Interviewer: What surface of the target does the binder cover?

Designer: The target is a peptidoglycan recognition protein family protein from Bacillota, possibly just one domain of it. The binder, a nanobody, covers a patch that joins strands and loops, including a stretch near the N-terminus, with the end of a helix. All structures and binding effects here are computed, and only experiments could confirm them.

Interviewer: The target sequence is: MKHIYSNHIKGNKITAPKPSIQGVVIHNDYGSMTPSQYLPWLYARENNGTHVNGWASVYVNRNEVLWYHPTDYVEWHCGNQWANANLIGFEVCESYPGRISDKLFLENEEATLKVAADVMKSYGLPVNRNTVRLHNEFFGTSCPHRS

The starting nanobody is: QVQLVESGGGLVQAGGSLRLSCAVSGRIRGPYTMGWFRQAPGKEREFVATIFSISGSTLYADSVKGRFTISRDTAKNMVFLQMNSLKIEDTALYYCAVAKYDYTDEPHSPEEYDYWGQGTQVTVSS

Predicted structure:
């Protein structure tokens, strides 16, 4: 597993510290990029101002982890304000339908859940249905665009 | 409050080995980075090694690569520096340090670390 480290949202001063850290949200990115391809793409969005359309802290596939944003600062991974402030966003990369085999996508999903569990353990959180959330659990709110 | 206490320093002959320990009191919540730095008399503090808490990835200064190994015991909340094939130029005060936030681009820079120990002396004699 290759780990790529970048705390790049302009020195993480664009948002405030999370008021609490209660778990994670697992998102499908509906895209085709790998974590390493995300890095220059996210930098370009910062530079042109489109990062306001959303970002997550961590981007994962079966081979790579991109650590993009501090997990203890407010993110814009979801349209739900409470989830952005209290839950850490993880993107399962290459989730665009039909781009990779279902087997490879399930490997991406498994890798993402393993990394999320390690981060949750580092915060002293149990791994269960209250602490690991799916994007669709926040229906009734706008979700940020991910591309 | 996080506190760091180093131990395991001492006098050793060139070619010998020492193992430094860093006991971390308090809990570091979230991902963190731990490093070892050293300072010889009249010199600035220099990077020795670092380890990332989640991945376990390590980085080493060129001067110690292949001779020193950083490791950690998460159950005991400890970080270690195994020093082999010691040279006279390894004589220094050794510090452990922690960055309580996620990794930055400059893990070799002392300015990136939030908490520091008081240091343990390593003296290598001929």

Numbering runs sequentially along each chain, without an antibody scheme. How does the nanobody sit at first?

Designer: Its CDR1 meets target S122 and Y123, while CDR2 lies against H3, Y5, W67 and D118. CDR3 reaches target Y5 and the stretch from P70 to D72. Each trial is compared with the baseline, the best design so far.

Interviewer: The first trial is F52G/S109T. What do those residues touch?

Designer: F52 in CDR2 rests against target Y5, and S109 in CDR3 has no lasting contact. Predicted binding is stronger, so the pair enters the baseline. Neither new residue holds the target, and hydrogen bonds from binder S55 to target Y5 and binder D102 to target T71 disappear. However, binder Y101, Y103 and D105 gain contacts with target I9, K10 and Y5, respectively. Removing the phenyl ring may let CDR3 settle differently, though neither change is tested alone.

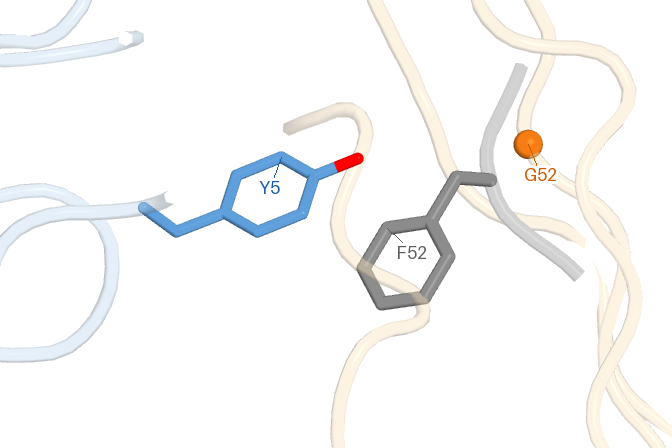
F52G is shown near target Y5, with the old side chain gray, the new one orange and target residues blue, as in all the close-ups. These views use one predicted model apiece and draw its polar contacts as dashes; the text goes by what most predictions agree on, which may be fewer bonds.

Interviewer: What about R29V/P31Q/S55L?

Designer: In CDR1, R29 and P31 both lie against target Y123, and S55 in CDR2 touches target H3. The variant ranks far lower, with no reliable placement on the target. Losing arginine's long chain and proline's rigidity could loosen CDR1, but the leucine could also be responsible.

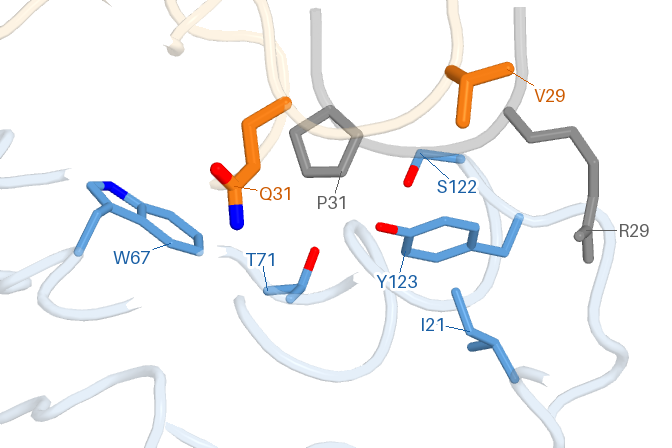
P31Q and R29V are shown with target I21, W67, T71, S122 and Y123.

Interviewer: How does H108L fare?

Designer: H108, in CDR3, makes no persistent contact. With leucine, the modelled interface improves greatly, and the change is carried forward. L108 nestles against target K10, and binder T104 gains a hydrogen bond to target Y5. Lysine has a long hydrocarbon stem beneath its charge, which plausibly suits leucine and helps steady the loop.

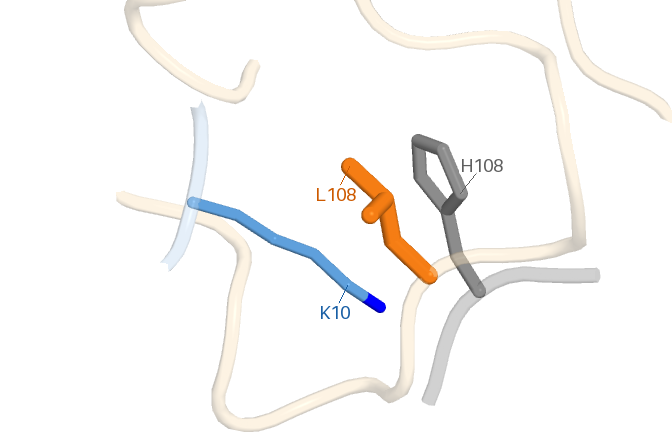
H108L is shown beside target K10.

Interviewer: And S55K/Y101L on that baseline?

Designer: S55 touches target H3, while Y101 in CDR3 lies across target I9 and K10. The calculation strongly disfavors the pair and finds no dependable binding position. Lysine may be too long beside H3, or leucine may fail to replace the broad tyrosine ring.

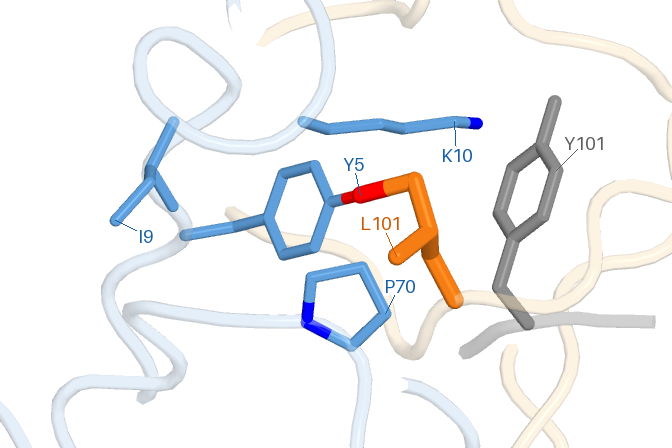
Y101L is shown with target Y5, I9, K10 and P70.

Interviewer: What happens with Y101F/T104V/E106Q?

Designer: All are in CDR3. Y101 contacts target I9 and K10, T104 hydrogen-bonds to target Y5, and E106 forms a salt bridge with target K10. Predicted binding is much weaker. F101 keeps I9 but trades K10 for Y5 and W67, while V104 only grazes Y5 and Q106 only brushes K10. Removing hydroxyls and a charge preserves the side-chain shapes, so polar chemistry probably matters somewhere in this set.

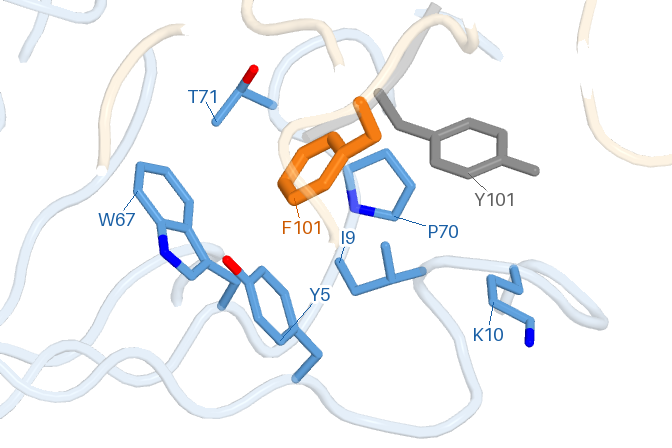
Y101F is shown with target Y5, I9, K10, W67, P70 and T71.

Interviewer: What does S55L do by itself?

Designer: It replaces the small serine against target H3, on a strand. The design ranks far lower and has no trustworthy docked arrangement. I infer that a larger, branched hydrophobic group fits poorly there. This change might also have been enough to account for the earlier R29V/P31Q/S55L result.

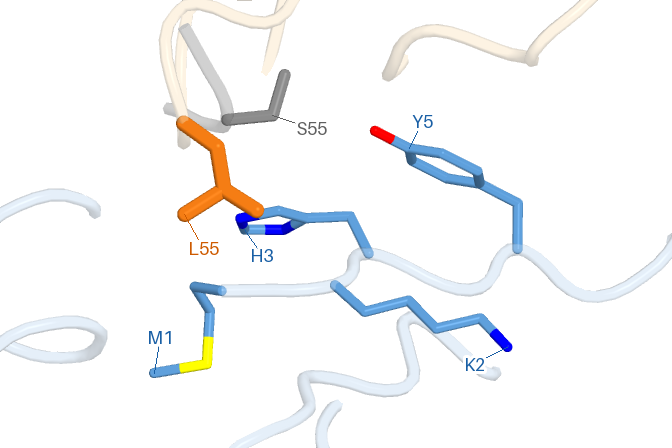
S55L is shown with target M1, K2, H3 and Y5, with the variant laid onto the earlier design's pose.

Interviewer: How about G30W in CDR1?

Designer: G30 makes a backbone-to-backbone hydrogen bond with target S122, in the helix. Tryptophan is predicted to diminish binding sharply, and the complex becomes uncertain. Such a bond needs the chains to approach closely, and glycine probably allows a closeness or a backbone bend that tryptophan cannot.

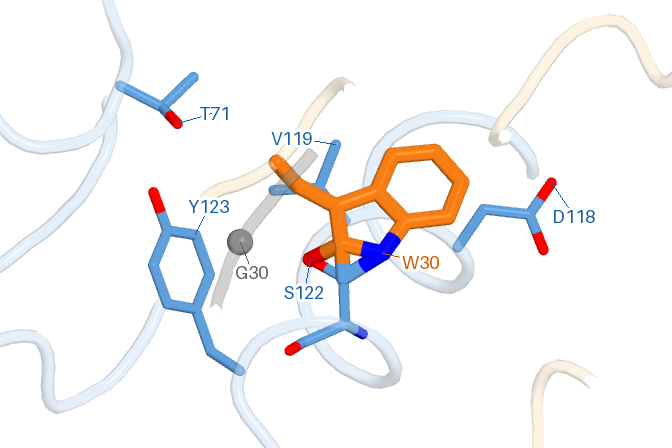
G30W is shown with target T71, D118, V119, S122 and Y123.

Interviewer: Where does R29Y/Y103S/T104I lead?

Designer: R29 leans on target Y123, Y103 contacts target Y5 and K10, and T104 hydrogen-bonds to Y5. The modelled interface deteriorates badly, leaving no clear orientation for the binder. Serine gives up an aromatic surface and isoleucine a hydroxyl. Either loss could matter, as could the CDR1 change.

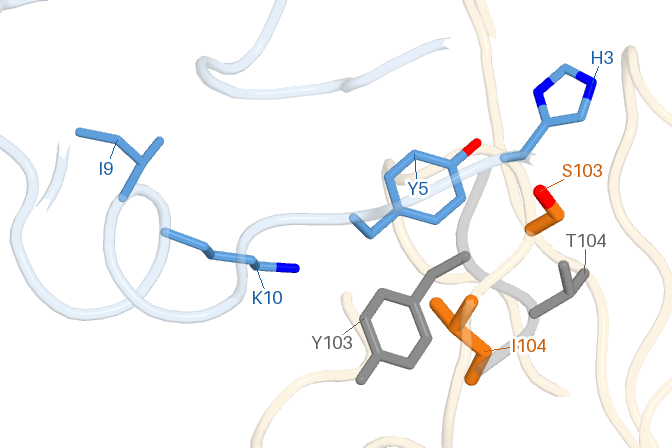
Y103S and T104I are shown with target H3, Y5, I9 and K10.

Interviewer: And R29Y/D102S/Y103T?

Designer: Besides R29 at target Y123 and Y103 at target Y5 and K10, this alters D102, which in the baseline hydrogen-bonds to Y5. It ranks far lower, again without a credible placement. Shrinking neighboring CDR3 residues may leave Y5 poorly held, but both trials that replace Y103 also carry R29Y, so their effects cannot be separated.

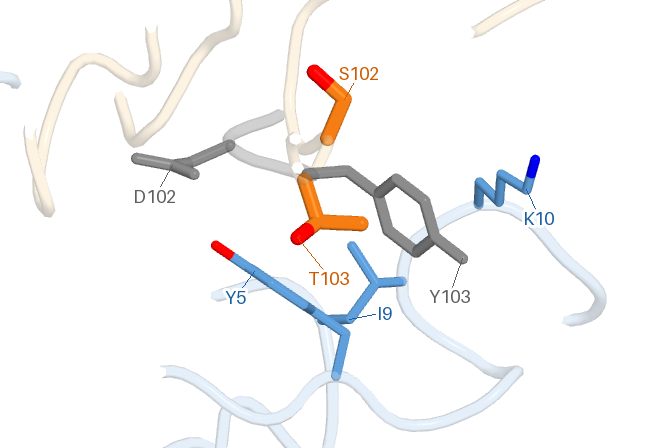
Y103T and D102S are shown with target Y5, I9 and K10, with the variant laid onto the earlier design's pose.

Interviewer: What comes of T104D alone?

Designer: T104 supplies a hydrogen bond to target Y5. Aspartate is strongly disfavored by the calculation, even though it also bonds to Y5 and adds contact with target H3. Elsewhere, binder Y101 loses target K10, and binder D102 exchanges its earlier bond to Y5 for one involving backbone. An extra negative charge near D102 may rearrange the loop, so preserving one hydrogen bond need not preserve its surroundings.

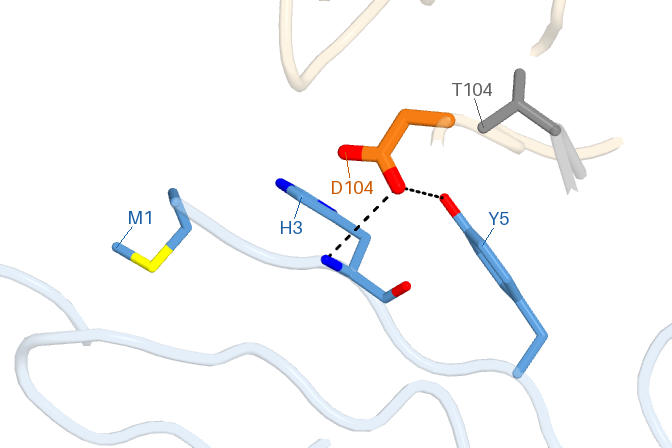
T104D is shown with target M1, H3 and Y5.

Interviewer: What about D102T?

Designer: D102 is hydrogen-bonded to target Y5. With threonine, predicted binding is far weaker and no convincing complex emerges. Threonine can form hydrogen bonds too, but it is neutral and branches close to the backbone. The position may need a carboxylate's charge or reach.

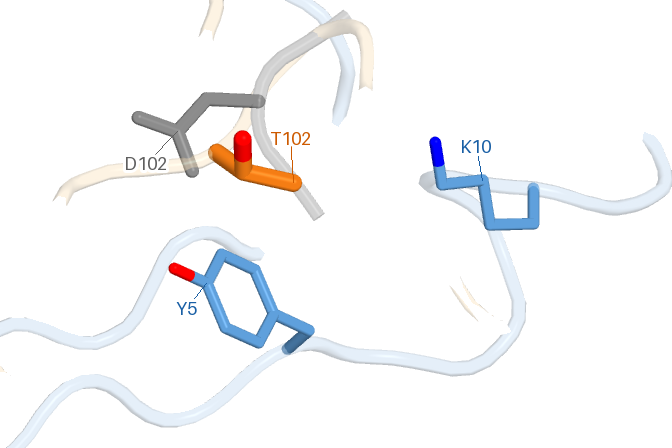
D102T is shown with target Y5 and K10.

Interviewer: How is R29S/I54R/S55D received?

Designer: R29 contacts target Y123 and S55 target H3, while I54 in CDR2 fits against target W67, D118 and V119. The combination ranks far lower, and the binder's position is unresolved. Arginine might seem a partner for D118, but W67 and V119 offer a largely nonpolar surface that probably suits isoleucine better. The accompanying changes leave that unproven.

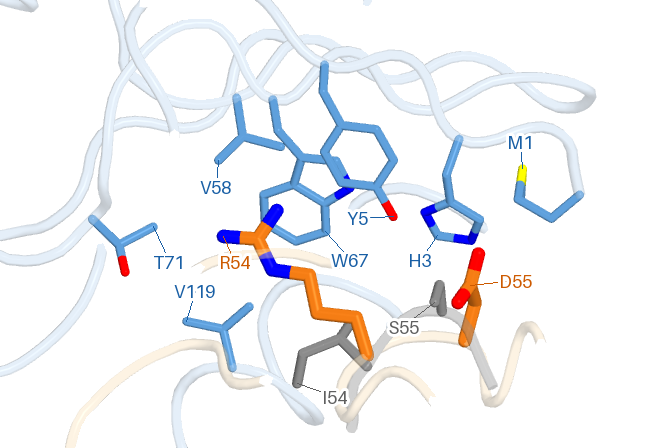
I54R and S55D are shown with target M1, H3, Y5, V58, W67, T71 and V119, with the variant laid onto the earlier design's pose.

Interviewer: What does P31M do?

Designer: P31 sits against the ring of target Y123. The modelled interface deteriorates markedly. M31 contacts target W67 and T71 instead, and binder I54 loses target V119. The flexible methionine seems to reach elsewhere at the expense of the fit along the helix, which the compact proline may help maintain.

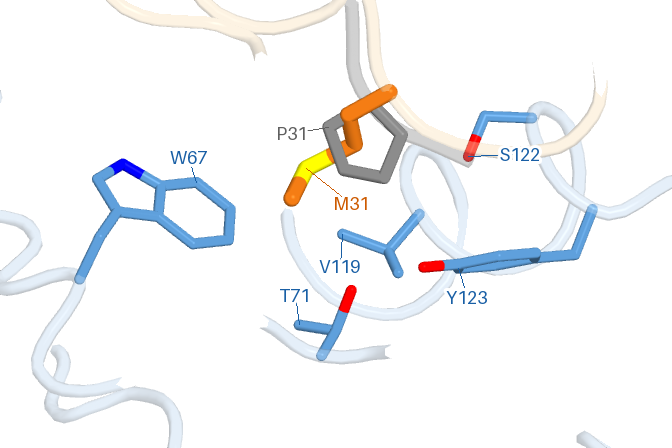
P31M is shown with target W67, T71, V119, S122 and Y123.

Interviewer: And R27F/G30Q/D102Y?

Designer: R27 in CDR1 only skims target K121, Y123 and G124. G30 has its backbone bond to target S122, and D102 bonds to target Y5. Together the changes are predicted to diminish binding greatly, with no settled placement. Replacing G30 or D102 has already proved costly in the predictions, so this says little about phenylalanine at 27.

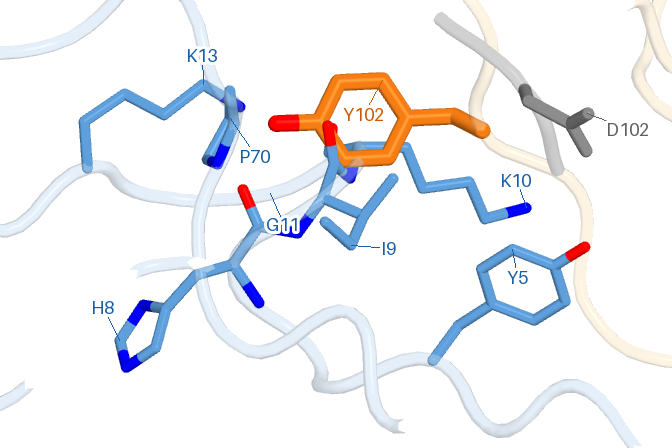
D102Y is shown with target Y5, H8, I9, K10, G11, K13 and P70, with the variant laid onto the earlier design's pose.

Interviewer: How does R27Q compare?

Designer: It replaces that same arginine, loosely adjoining target K121, Y123 and G124. The ranking is essentially unchanged, and the baseline keeps R27. Glutamine still brushes Y123 and G124, suggesting that the positive charge contributes little at this edge.

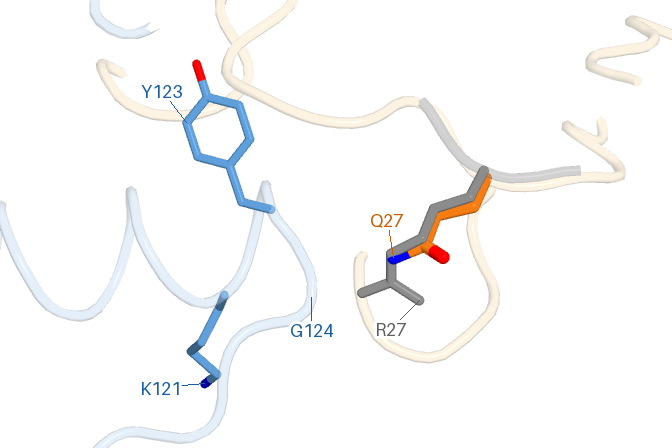
R27Q is shown with target K121, Y123 and G124.

Interviewer: What happens with S55Y?

Designer: The starting point is again serine's contact with target H3. Predicted binding is much weaker, and the binder cannot be placed reliably. Tyrosine retains a hydroxyl but carries it on a large ring. Taken with S55L, this points to limited room at the position.

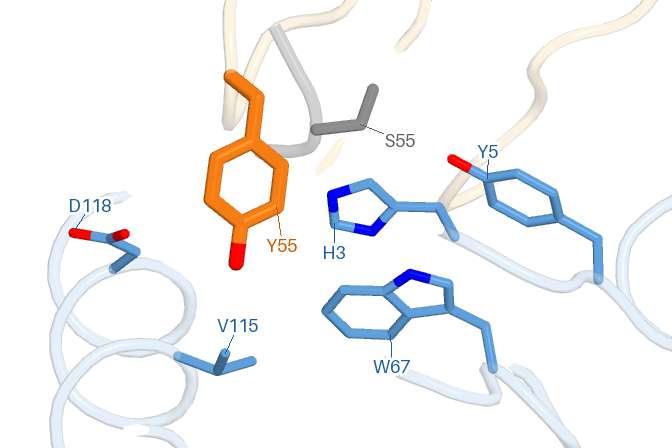
S55Y is shown with target H3, Y5, W67, V115 and D118.

Interviewer: What about D102S/E112Q/D114Q?

Designer: In CDR3, D102 bonds to target Y5, E112 forms a salt bridge with target K10, and D114 has no regular contact. The calculation heavily disfavors the set and yields no well-defined complex. Stripping these negative charges may weaken attraction to K10, although losing D102 could be sufficient, given D102T.

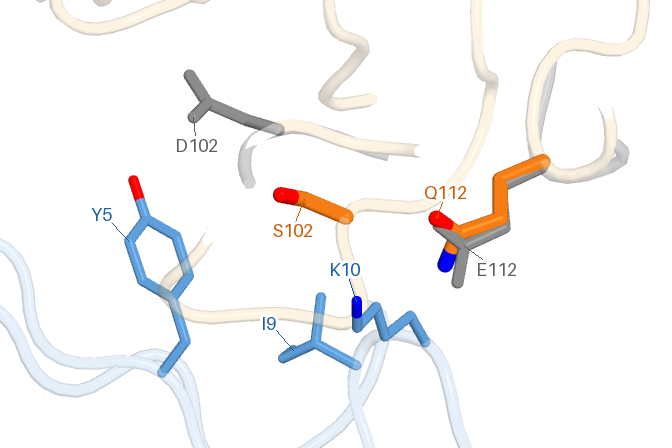
D102S and E112Q are shown with target Y5, I9 and K10, with the variant laid onto the earlier design's pose.

Interviewer: And D102E/E106T/P110A?

Designer: D102 has the hydrogen bond to target Y5, E106 a salt bridge to target K10, and P110 no stable contact. This variant ranks higher and becomes the baseline. E102 keeps the bond and also lies against Y5, T106 only grazes K10, and A110 remains out of contact. Glutamate preserves the carboxylate on a longer arm, which may fit better, though no change here is isolated. The E106 salt bridge appears dispensable in this combination.

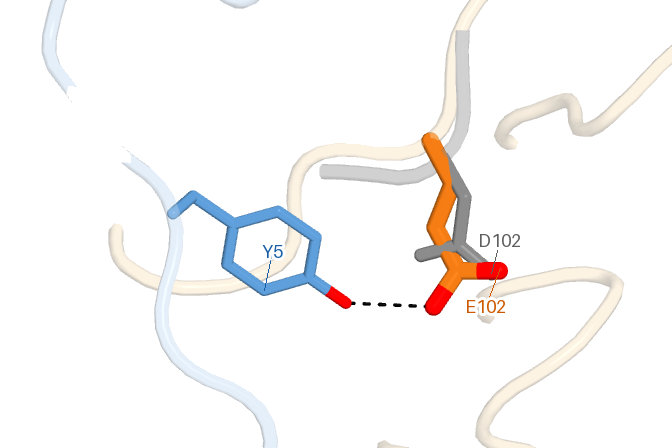
D102E is shown beside target Y5.

Interviewer: Which design is best overall?

Designer: The one carrying F52G/D102E/E106T/H108L/S109T/P110A. It ranks far above the start, and its interface is predicted with confidence.

Its sequence is: QVQLVESGGGLVQAGGSLRLSCAVSGRIRGPYTMGWFRQAPGKEREFVATIGSISGSTLYADSVKGRFTISRDTAKNMVFLQMNSLKIEDTALYYCAVAKYEYTDTPLTAEEYDYWGQGTQVTVSS

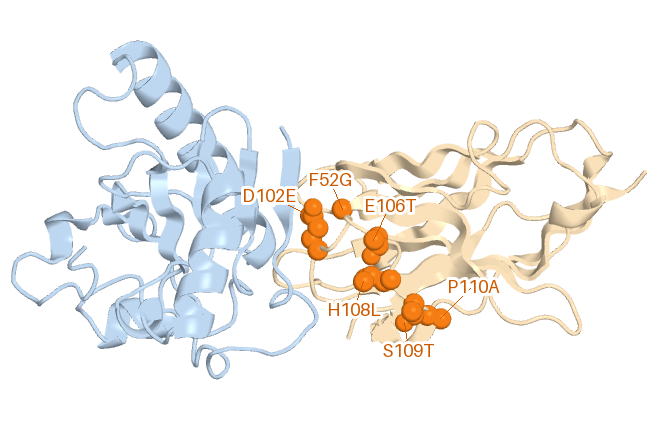
The whole final complex is shown with the target pale blue, the binder pale orange and the side chains that differ from the start as orange spheres.

Interviewer: So what does this target want from a binder?

Designer: The predictions favor a CDR3 gathered around target Y5, I9 and K10. For Y5, that means a carboxylate at binder 102 and a neutral hydroxyl at 104, with D105 alongside. Binder Y101 and Y103 cover I9 and K10, while K10 also meets a hydrophobic side chain at 108 and the charge of E112. Leucine at 108 is the clearest single gain.

Elsewhere they favor a small serine at binder 55 beside target H3, and glycine and proline at 30 and 31 against target S122 and Y123. The best design also keeps R29 at Y123, hydrophobic I54 against target W67 and V119, and glycine at 52, though none of these is tested alone. Position 27 tolerates glutamine.

The changes to avoid, by these predictions, are bulk at 30 or 55, methionine for P31, loss of the acid at 102 and an added acid at 104.